User: What is the target?

Advisor: It is a DUF493 domain-containing protein from a Bacteroidota bacterium, possibly just one domain of it.

User: Here are the sequences.

Target: MTKNNGSNGKSNLFKKQGPSQPVDMQGQNLKFPVTFNLKAVMTGTRFDDDNKQDIVSVFMKLDIAYTYLDKKISKNGTYTSFTYKVTLGSKNQMYKMYEELRTIENLKFAL

Starting nanobody: QVQLQESGGGLVQAGGSLRLSCTASGRTLEDYAFGWFRQAPGKEREFVATVLWIIDDTDYADSVKGRFTISRDNAKNTVYLQMNSLKPEDTAVYYCAAKRMDPGSRPFEFPYWGQGTQVTVSS

The predicted pose of the binder on its target:
Amino acid sequence: MTKNNGSNGKSNLFKKQGPSQPVDMQGQNLKFPVTFNLKAVMTGTRFDDDNKQDIVSVFMKLDIAYTYLDKKISKNGTYTSFTYKVTLGSKNQMYKMYEELRTIENLKFAL
Amino acid sequence: QVQLQESGGGLVQAGGSLRLSCTASGRTLEDYAFGWFRQAPGKEREFVATVLWIIDDTDYADSVKGRFTISRDNAKNTVYLQMNSLKPEDTAVYYCAAKRMDPGSRPFEFPYWGQGTQVTVSS
Repeated sequence: MTKNNGSNGKSNLFKKQGPSQPVDMQGQNLKFPVTFNLKAVMTGTRFDDDNKQDIVSVFMKLDIAYTYLDKKISKNGTYTSFTYKVTLGSKNQMYKMYEELRTIENLKFAL
Repeated sequence: QVQLQESGGGLVQAGGSLRLSCTASGRTLEDYAFGWFRQAPGKEREFVATVLWIIDDTDYADSVKGRFTISRDNAKNTVYLQMNSLKPEDTAVYYCAAKRMDPGSRPFEFPYWGQGTQVTVSS
């Protein structure tokens, strides 16, 4: 098993697949596995590395494959959005991920 | 609750540009994500772009990156989709959608939708 920062599977882990899952007005079920860009919006005065550690700890606890992509800071500096490409294998894993993310004190929301 | 109204669709030549608008009505939009989706005849609805209102964080489908820009105008409660370098394959009905971003919100579900606006790109 080869481990490099940022997976090197050419059509797999580096394939940018934003929220390209079908979304319809009738609420069709997601097909797993699903890969998407998770955005975690954080507040407060903690350093970026501390915030990122909290987010990554959730991924490691739940055995979620992830790659850090970037961050964005709101105009006033109040919010920082951290973006991770994640791959989820089941609906249960997805809901557990969001449950755990919500326990992070200074996380405003995750999408 | 949020109500969405789209406008700006039409017929345009390949290589041309259009700007779609989506006006949102309701309470404050700070806790909302907005998106544009499209559906061509006989195809599944697909994601085009999103913006997180509070932080102005955007994301795009690979097929439109570099050509389309999503933006928002807080004063007008409006989300825009600027579409440049249009191709015939961009022909579709374009839908504006919104979801509230709070602990009760379900991932990947957008409960609020506009009626759609037709974009036709002729070659």

Where is the site?

Advisor: It spans the target's strands around Lys39, Ser81 and Phe109, a helix bearing Tyr98, and the stretch near Met25. Every structure and binding outcome here is a computed prediction, not a measurement. Numbering is sequential along each chain, with no antibody scheme. Mutated residues are the binder's, and those they touch are the target's. Each variant is built on and compared with the baseline, the best design so far.

User: In CDR2, Ile54 rests on Tyr79. What does phenylalanine in its place do?

Advisor: Expected binding is about the same, so the baseline stays. The ring adds Val41, but the pose shifts and the binder's Pro103 leaves the target's Arg102, perhaps cancelling the gain.

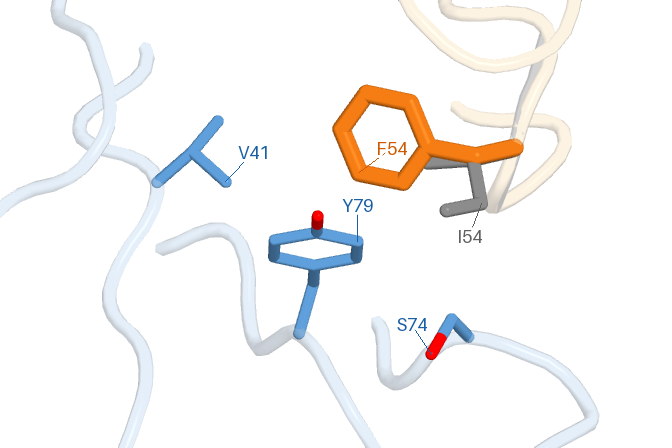
Phenylalanine in place of Ile54 near Val41 and Tyr79, with the old side chain gray, the new one orange and target residues blue. Here and below, any dashes link polar atoms that lie close in one sampled model; the text goes by what most predictions agree on, which may be fewer bonds.

User: Neighbouring Ile55 sits against Ile73, Ser74, Tyr79, Thr80 and Ser81. What about tryptophan there?

Advisor: This variant is expected to be a weaker binder and is dropped. No reliable pose emerges; the indole is probably too bulky.

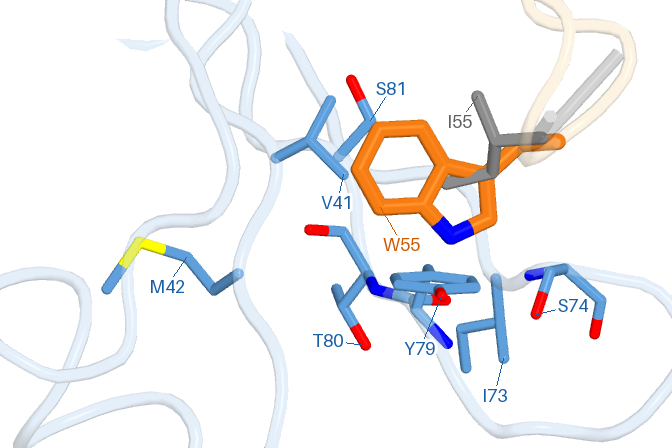
Tryptophan in place of Ile55, near Ile73, Ser74, Tyr79 and Ser81.

User: And valine in place of Asp31, which forms a salt bridge from CDR1 to Lys108?

Advisor: Predicted binding hardly changes, and aspartate stays. Valine finds no lasting partner in the shifted pose, suggesting the bridge contributes little.

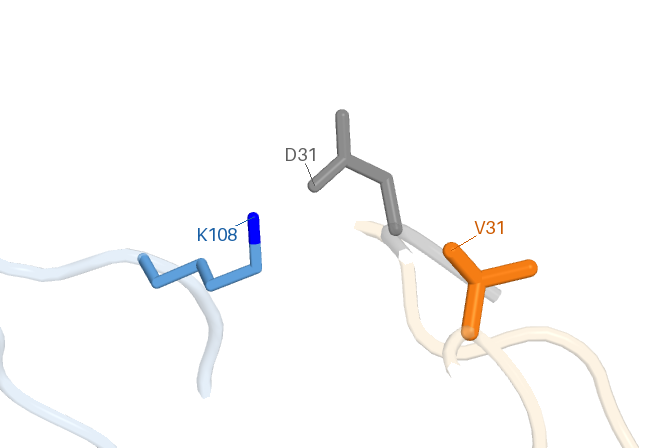
Valine in place of Asp31, beside Lys108.

User: What about valine in place of Ile55, against Tyr79 and its neighbours?

Advisor: That is expected to be a stronger binder and becomes the baseline. Valine keeps Ser74, Tyr79 and Ser81 as the pose adjusts. A shorter, still branched and nonpolar side chain may seat more comfortably.

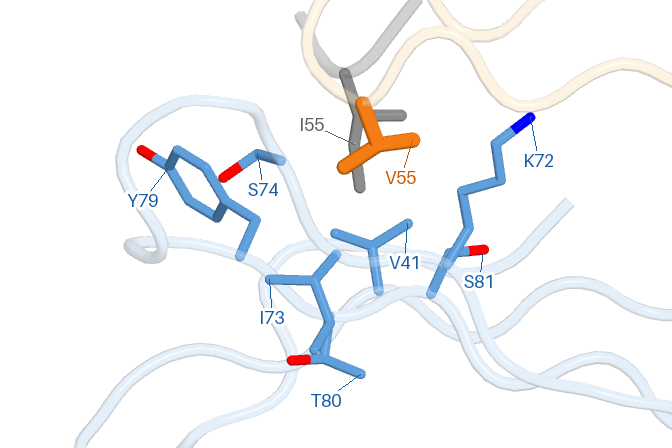
Valine in place of Ile55, near Ser74, Tyr79 and Ser81.

User: In CDR3, Glu109 only grazes Gln17. How does asparagine in its place fare?

Advisor: A stronger binder is expected, so it carries forward. Asparagine merely brushes Val23 and Asp24, while the shifted pose brings the binder's Phe108 onto the target's Met25. Shedding negative charge near Asp24 might help, but these faint contacts don't settle the cause.

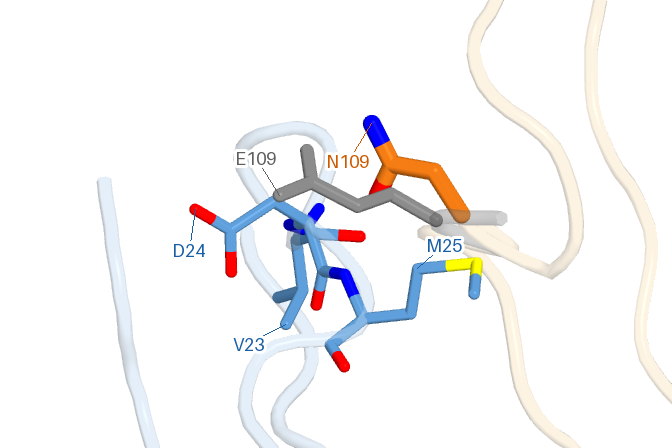
Asparagine in place of Glu109, near Val23, Asp24 and Met25.

User: Asp57 in CDR2 touches Lys72, pairs with Lys39 and hydrogen-bonds to Ser81; Gly104 in CDR3 skims Arg102. What about isoleucine in place of Asp57 with aspartate in place of Gly104?

Advisor: The pair is expected to make a far weaker binder and is discarded. It yields no dependable pose. Losing the carboxylate or glycine's flexibility could be responsible; this variant cannot separate them.

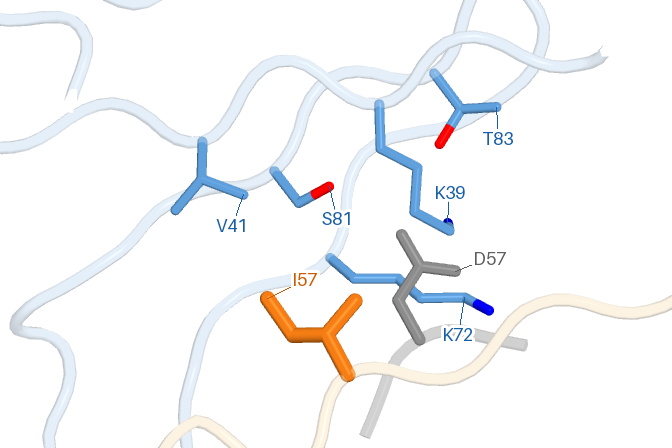
Isoleucine in place of Asp57, near Lys39, Lys72 and Ser81.

User: What if only threonine goes in place of Asp57, the partner of Lys39 and Ser81?

Advisor: Expect a weaker binder, leaving the baseline unchanged. Threonine touches Lys39 without the salt bridge or the bond to Ser81. As the pose moves, the binder's Val55 trades Tyr79 for Lys72. These lysines probably favor a negative charge.

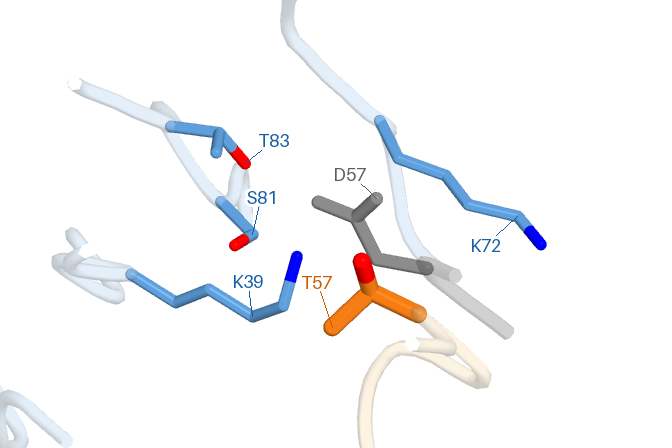
Threonine in place of Asp57, near Lys39, Lys72 and Ser81.

User: Val55 lies on Ser74, Tyr79 and Ser81. What about serine in its place?

Advisor: A much weaker binder is expected, with no trustworthy pose, so valine stays. Serine likely offers too little nonpolar surface to Tyr79.

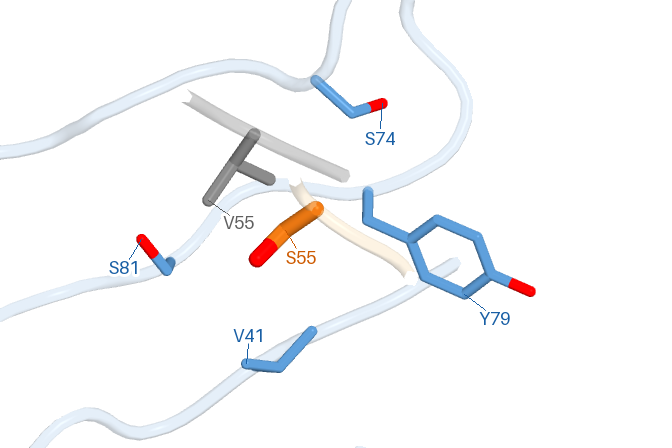
Serine in place of Val55, near Ser74, Tyr79 and Ser81.

User: Asp59 in CDR2 hydrogen-bonds to Asn37 and leans on Lys39. What does leucine in its place do?

Advisor: It is expected to be a weaker binder and is set aside. Leucine retains only Lys39, and the binder's Lys99 loses the target's Leu111 in the altered pose. A hydrocarbon cannot hydrogen-bond to Asn37, which may contribute.

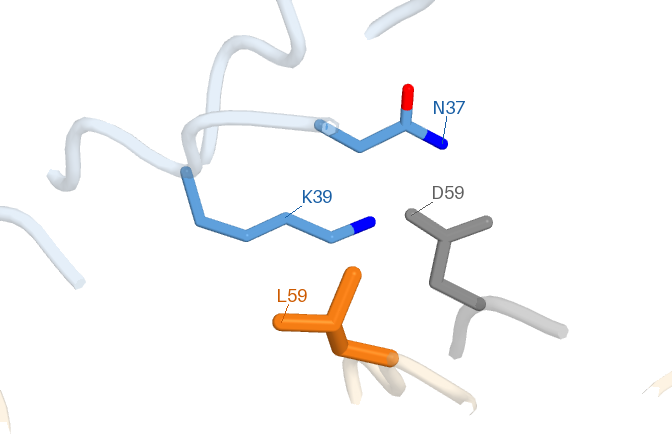
Leucine in place of Asp59, beside Asn37 and Lys39.

User: And asparagine in place of Asp59, facing the same Asn37 and Lys39?

Advisor: Again the expectation is a weaker binder, so aspartate remains. The pose shifts, yet the hydrogen bond and packing survive. That points to the charge beside Lys39 as the missing ingredient.

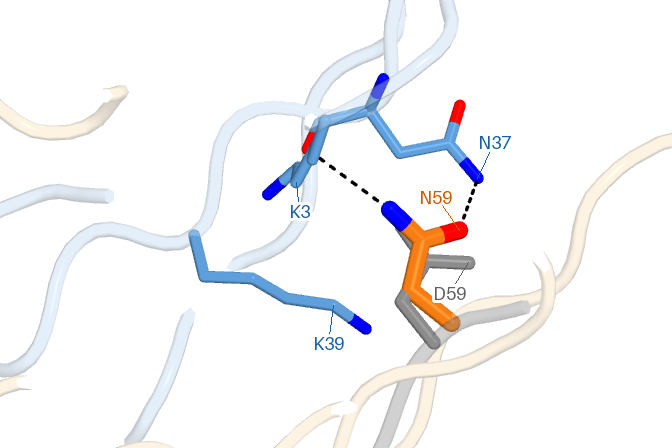
Asparagine in place of Asp59, beside Asn37 and Lys39.

User: How about proline in place of Val55, by Ser74, Tyr79 and Ser81?

Advisor: Proline is expected to give a weaker binder and is not kept. It exchanges Tyr79 for Val41, and the binder's Lys99 slips off the target's Leu111 as the pose changes. Its rigid ring may bend the loop away from Tyr79.

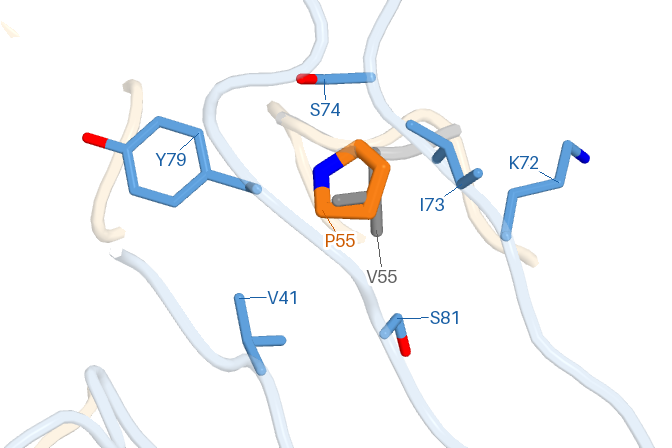
Proline in place of Val55, near Val41, Ser74, Tyr79 and Ser81.

User: Leu52 in CDR2 contacts Lys39 and Phe109. What about phenylalanine in its place?

Advisor: This is expected to be a far weaker binder, so the baseline holds. The ring adds Val41 and Leu111, but the binder's Asp56 loses its backbone bond to Lys72, and its Asp59 no longer packs against Asn37. The extra bulk probably displaces CDR2.

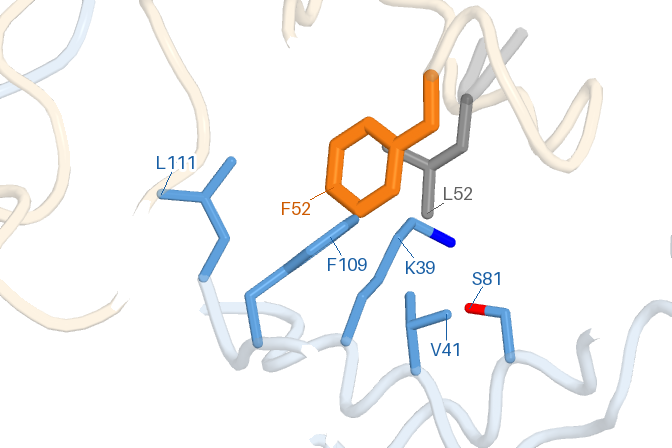
Phenylalanine in place of Leu52, among Lys39, Val41, Phe109 and Leu111.

User: Consider isoleucine in place of Leu52, by Lys39 and Phe109, plus leucine in place of Phe108, which touches Met25, Leu30 and Phe36 from CDR3.

Advisor: Together they are expected to make a stronger binder, the new baseline. Ile52 reaches the same residues phenylalanine did, with less bulk, and Leu108 moves to Met94. In the adjusted pose, the binder's Asp59 gains a salt bridge to Lys39. The fit may be easier, but neither mutation can be credited alone.

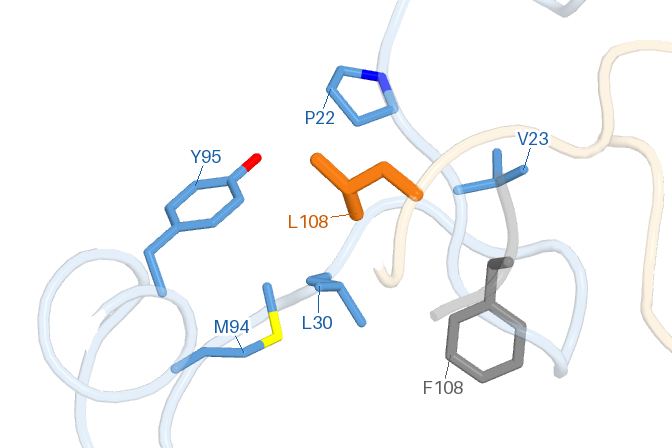
Leucine in place of Phe108, near Val23, Leu30 and Met94.

User: Asp59 now bonds to both Asn37 and Lys39. What about arginine in its place?

Advisor: The variant is expected to be a much weaker binder and is dropped. Arginine reaches Met25 and hydrogen-bonds to the backbone of Asn37 and Leu111, but the salt bridge goes, and the binder's Ile52 loses Phe109. Positive charge near Lys39 likely outweighs the new bonds.

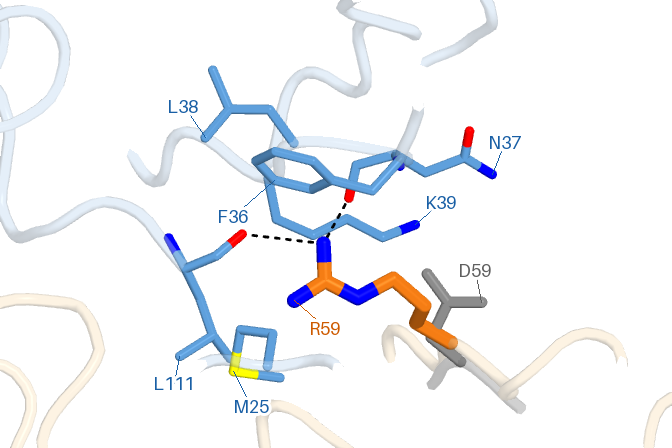
Arginine in place of Asp59, near Met25, Asn37, Lys39 and Leu111.

User: Pro103 in CDR3 scarcely reaches Arg102. What does arginine in its place do?

Advisor: A stronger binder is expected, and it becomes the baseline. With the pose shifted, arginine lies against Arg102, hydrogen-bonds to the backbone of Arg102, Ile104, Glu105 and Leu107, and pairs its own backbone with that of Lys108. It probably caps exposed carbonyls at the helix end, outweighing the binder's Pro107 leaving Tyr95.

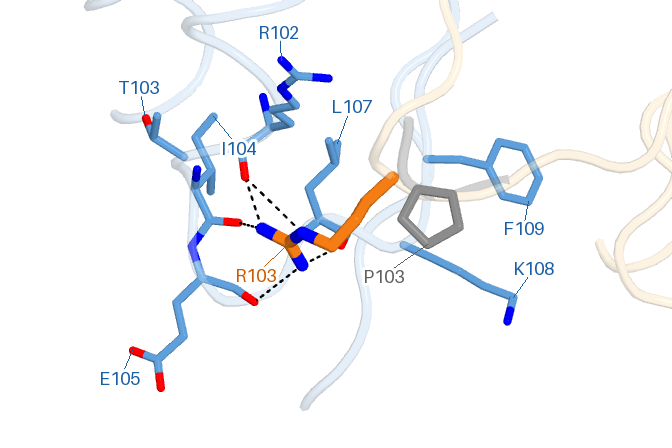
Arginine in place of Pro103, near Arg102, Ile104, Glu105, Leu107 and Lys108.

User: Also in CDR3, Met101 covers Phe109 and Leu111, while Arg106 brushes Tyr95, Tyr98 and Glu99. What about leucine in place of Met101 with isoleucine in place of Arg106?

Advisor: It is expected to be an equally good binder, roughly, so the baseline stands. The pose shifts, with leucine keeping methionine's partners and isoleucine settling on both tyrosines. The contacts don't explain why the added packing brings no gain.

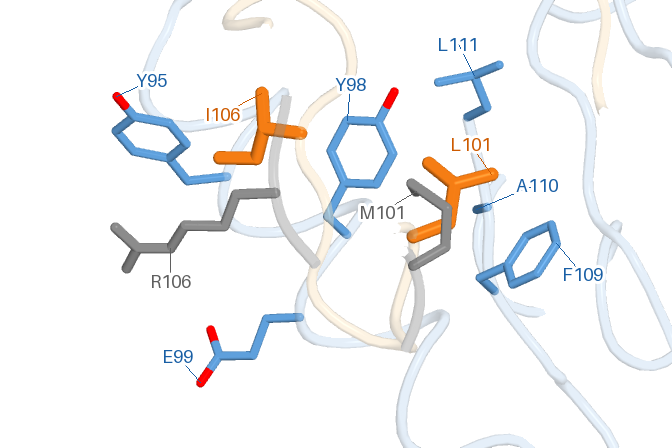
Leucine in place of Met101 and isoleucine in place of Arg106, near Tyr95, Tyr98, Phe109 and Leu111.

User: And isoleucine in place of Asp59, the partner of Asn37 and Lys39?

Advisor: That is expected to be a weaker binder and is not adopted. Isoleucine touches only Lys39. The shifted pose gives the binder's Thr58 a backbone bond to Lys39, apparently too little to replace the carboxylate's bonds.

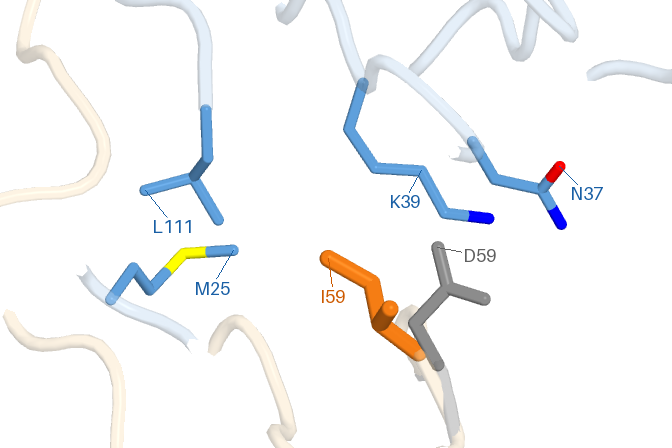
Isoleucine in place of Asp59, near Asn37 and Lys39.

User: Which design is best overall?

Advisor: The one carrying Ile52, Val55, Arg103, Leu108 and Asn109. It is expected to be a far stronger binder than the start, though its modelled interface is only moderately certain.

Its sequence is: QVQLQESGGGLVQAGGSLRLSCTASGRTLEDYAFGWFRQAPGKEREFVATVIWIVDDTDYADSVKGRFTISRDNAKNTVYLQMNSLKPEDTAVYYCAAKRMDRGSRPLNFPYWGQGTQVTVSS

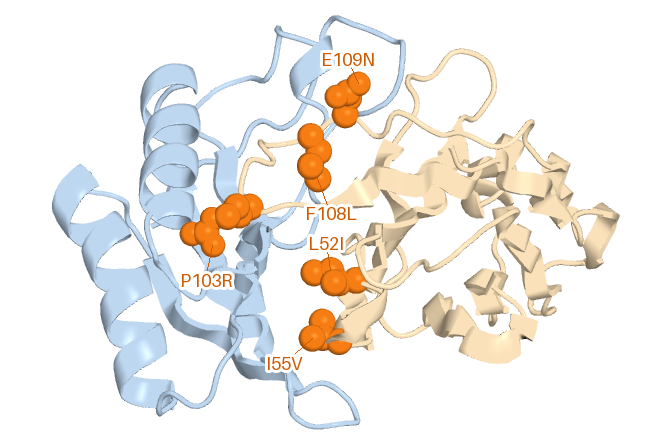
The final complex, with the target pale blue, the binder pale orange and side chains that differ from the start as orange spheres.

User: What does this target want from a binder?

Advisor: The predictions favor aspartates at binder positions 57 and 59, flanking the target's Lys39 and hydrogen-bonding to Ser81 and Asn37. They favor a compact, branched, nonpolar valine at 55 against Tyr79, and arginine at 103 to engage the backbone after the helix. Isoleucine at 52 beside Phe109 and Leu111 is favored jointly with leucine at 108, whose backbone pairs with Asp24 and Met25 in the final model. Asparagine is preferred to glutamate at 109, while 31, 54, 101 and 106 appear more tolerant.

They argue against bulky aromatics at 52 or 55, serine or proline at 55, and removing either negative charge beside Lys39, especially by putting arginine at 59.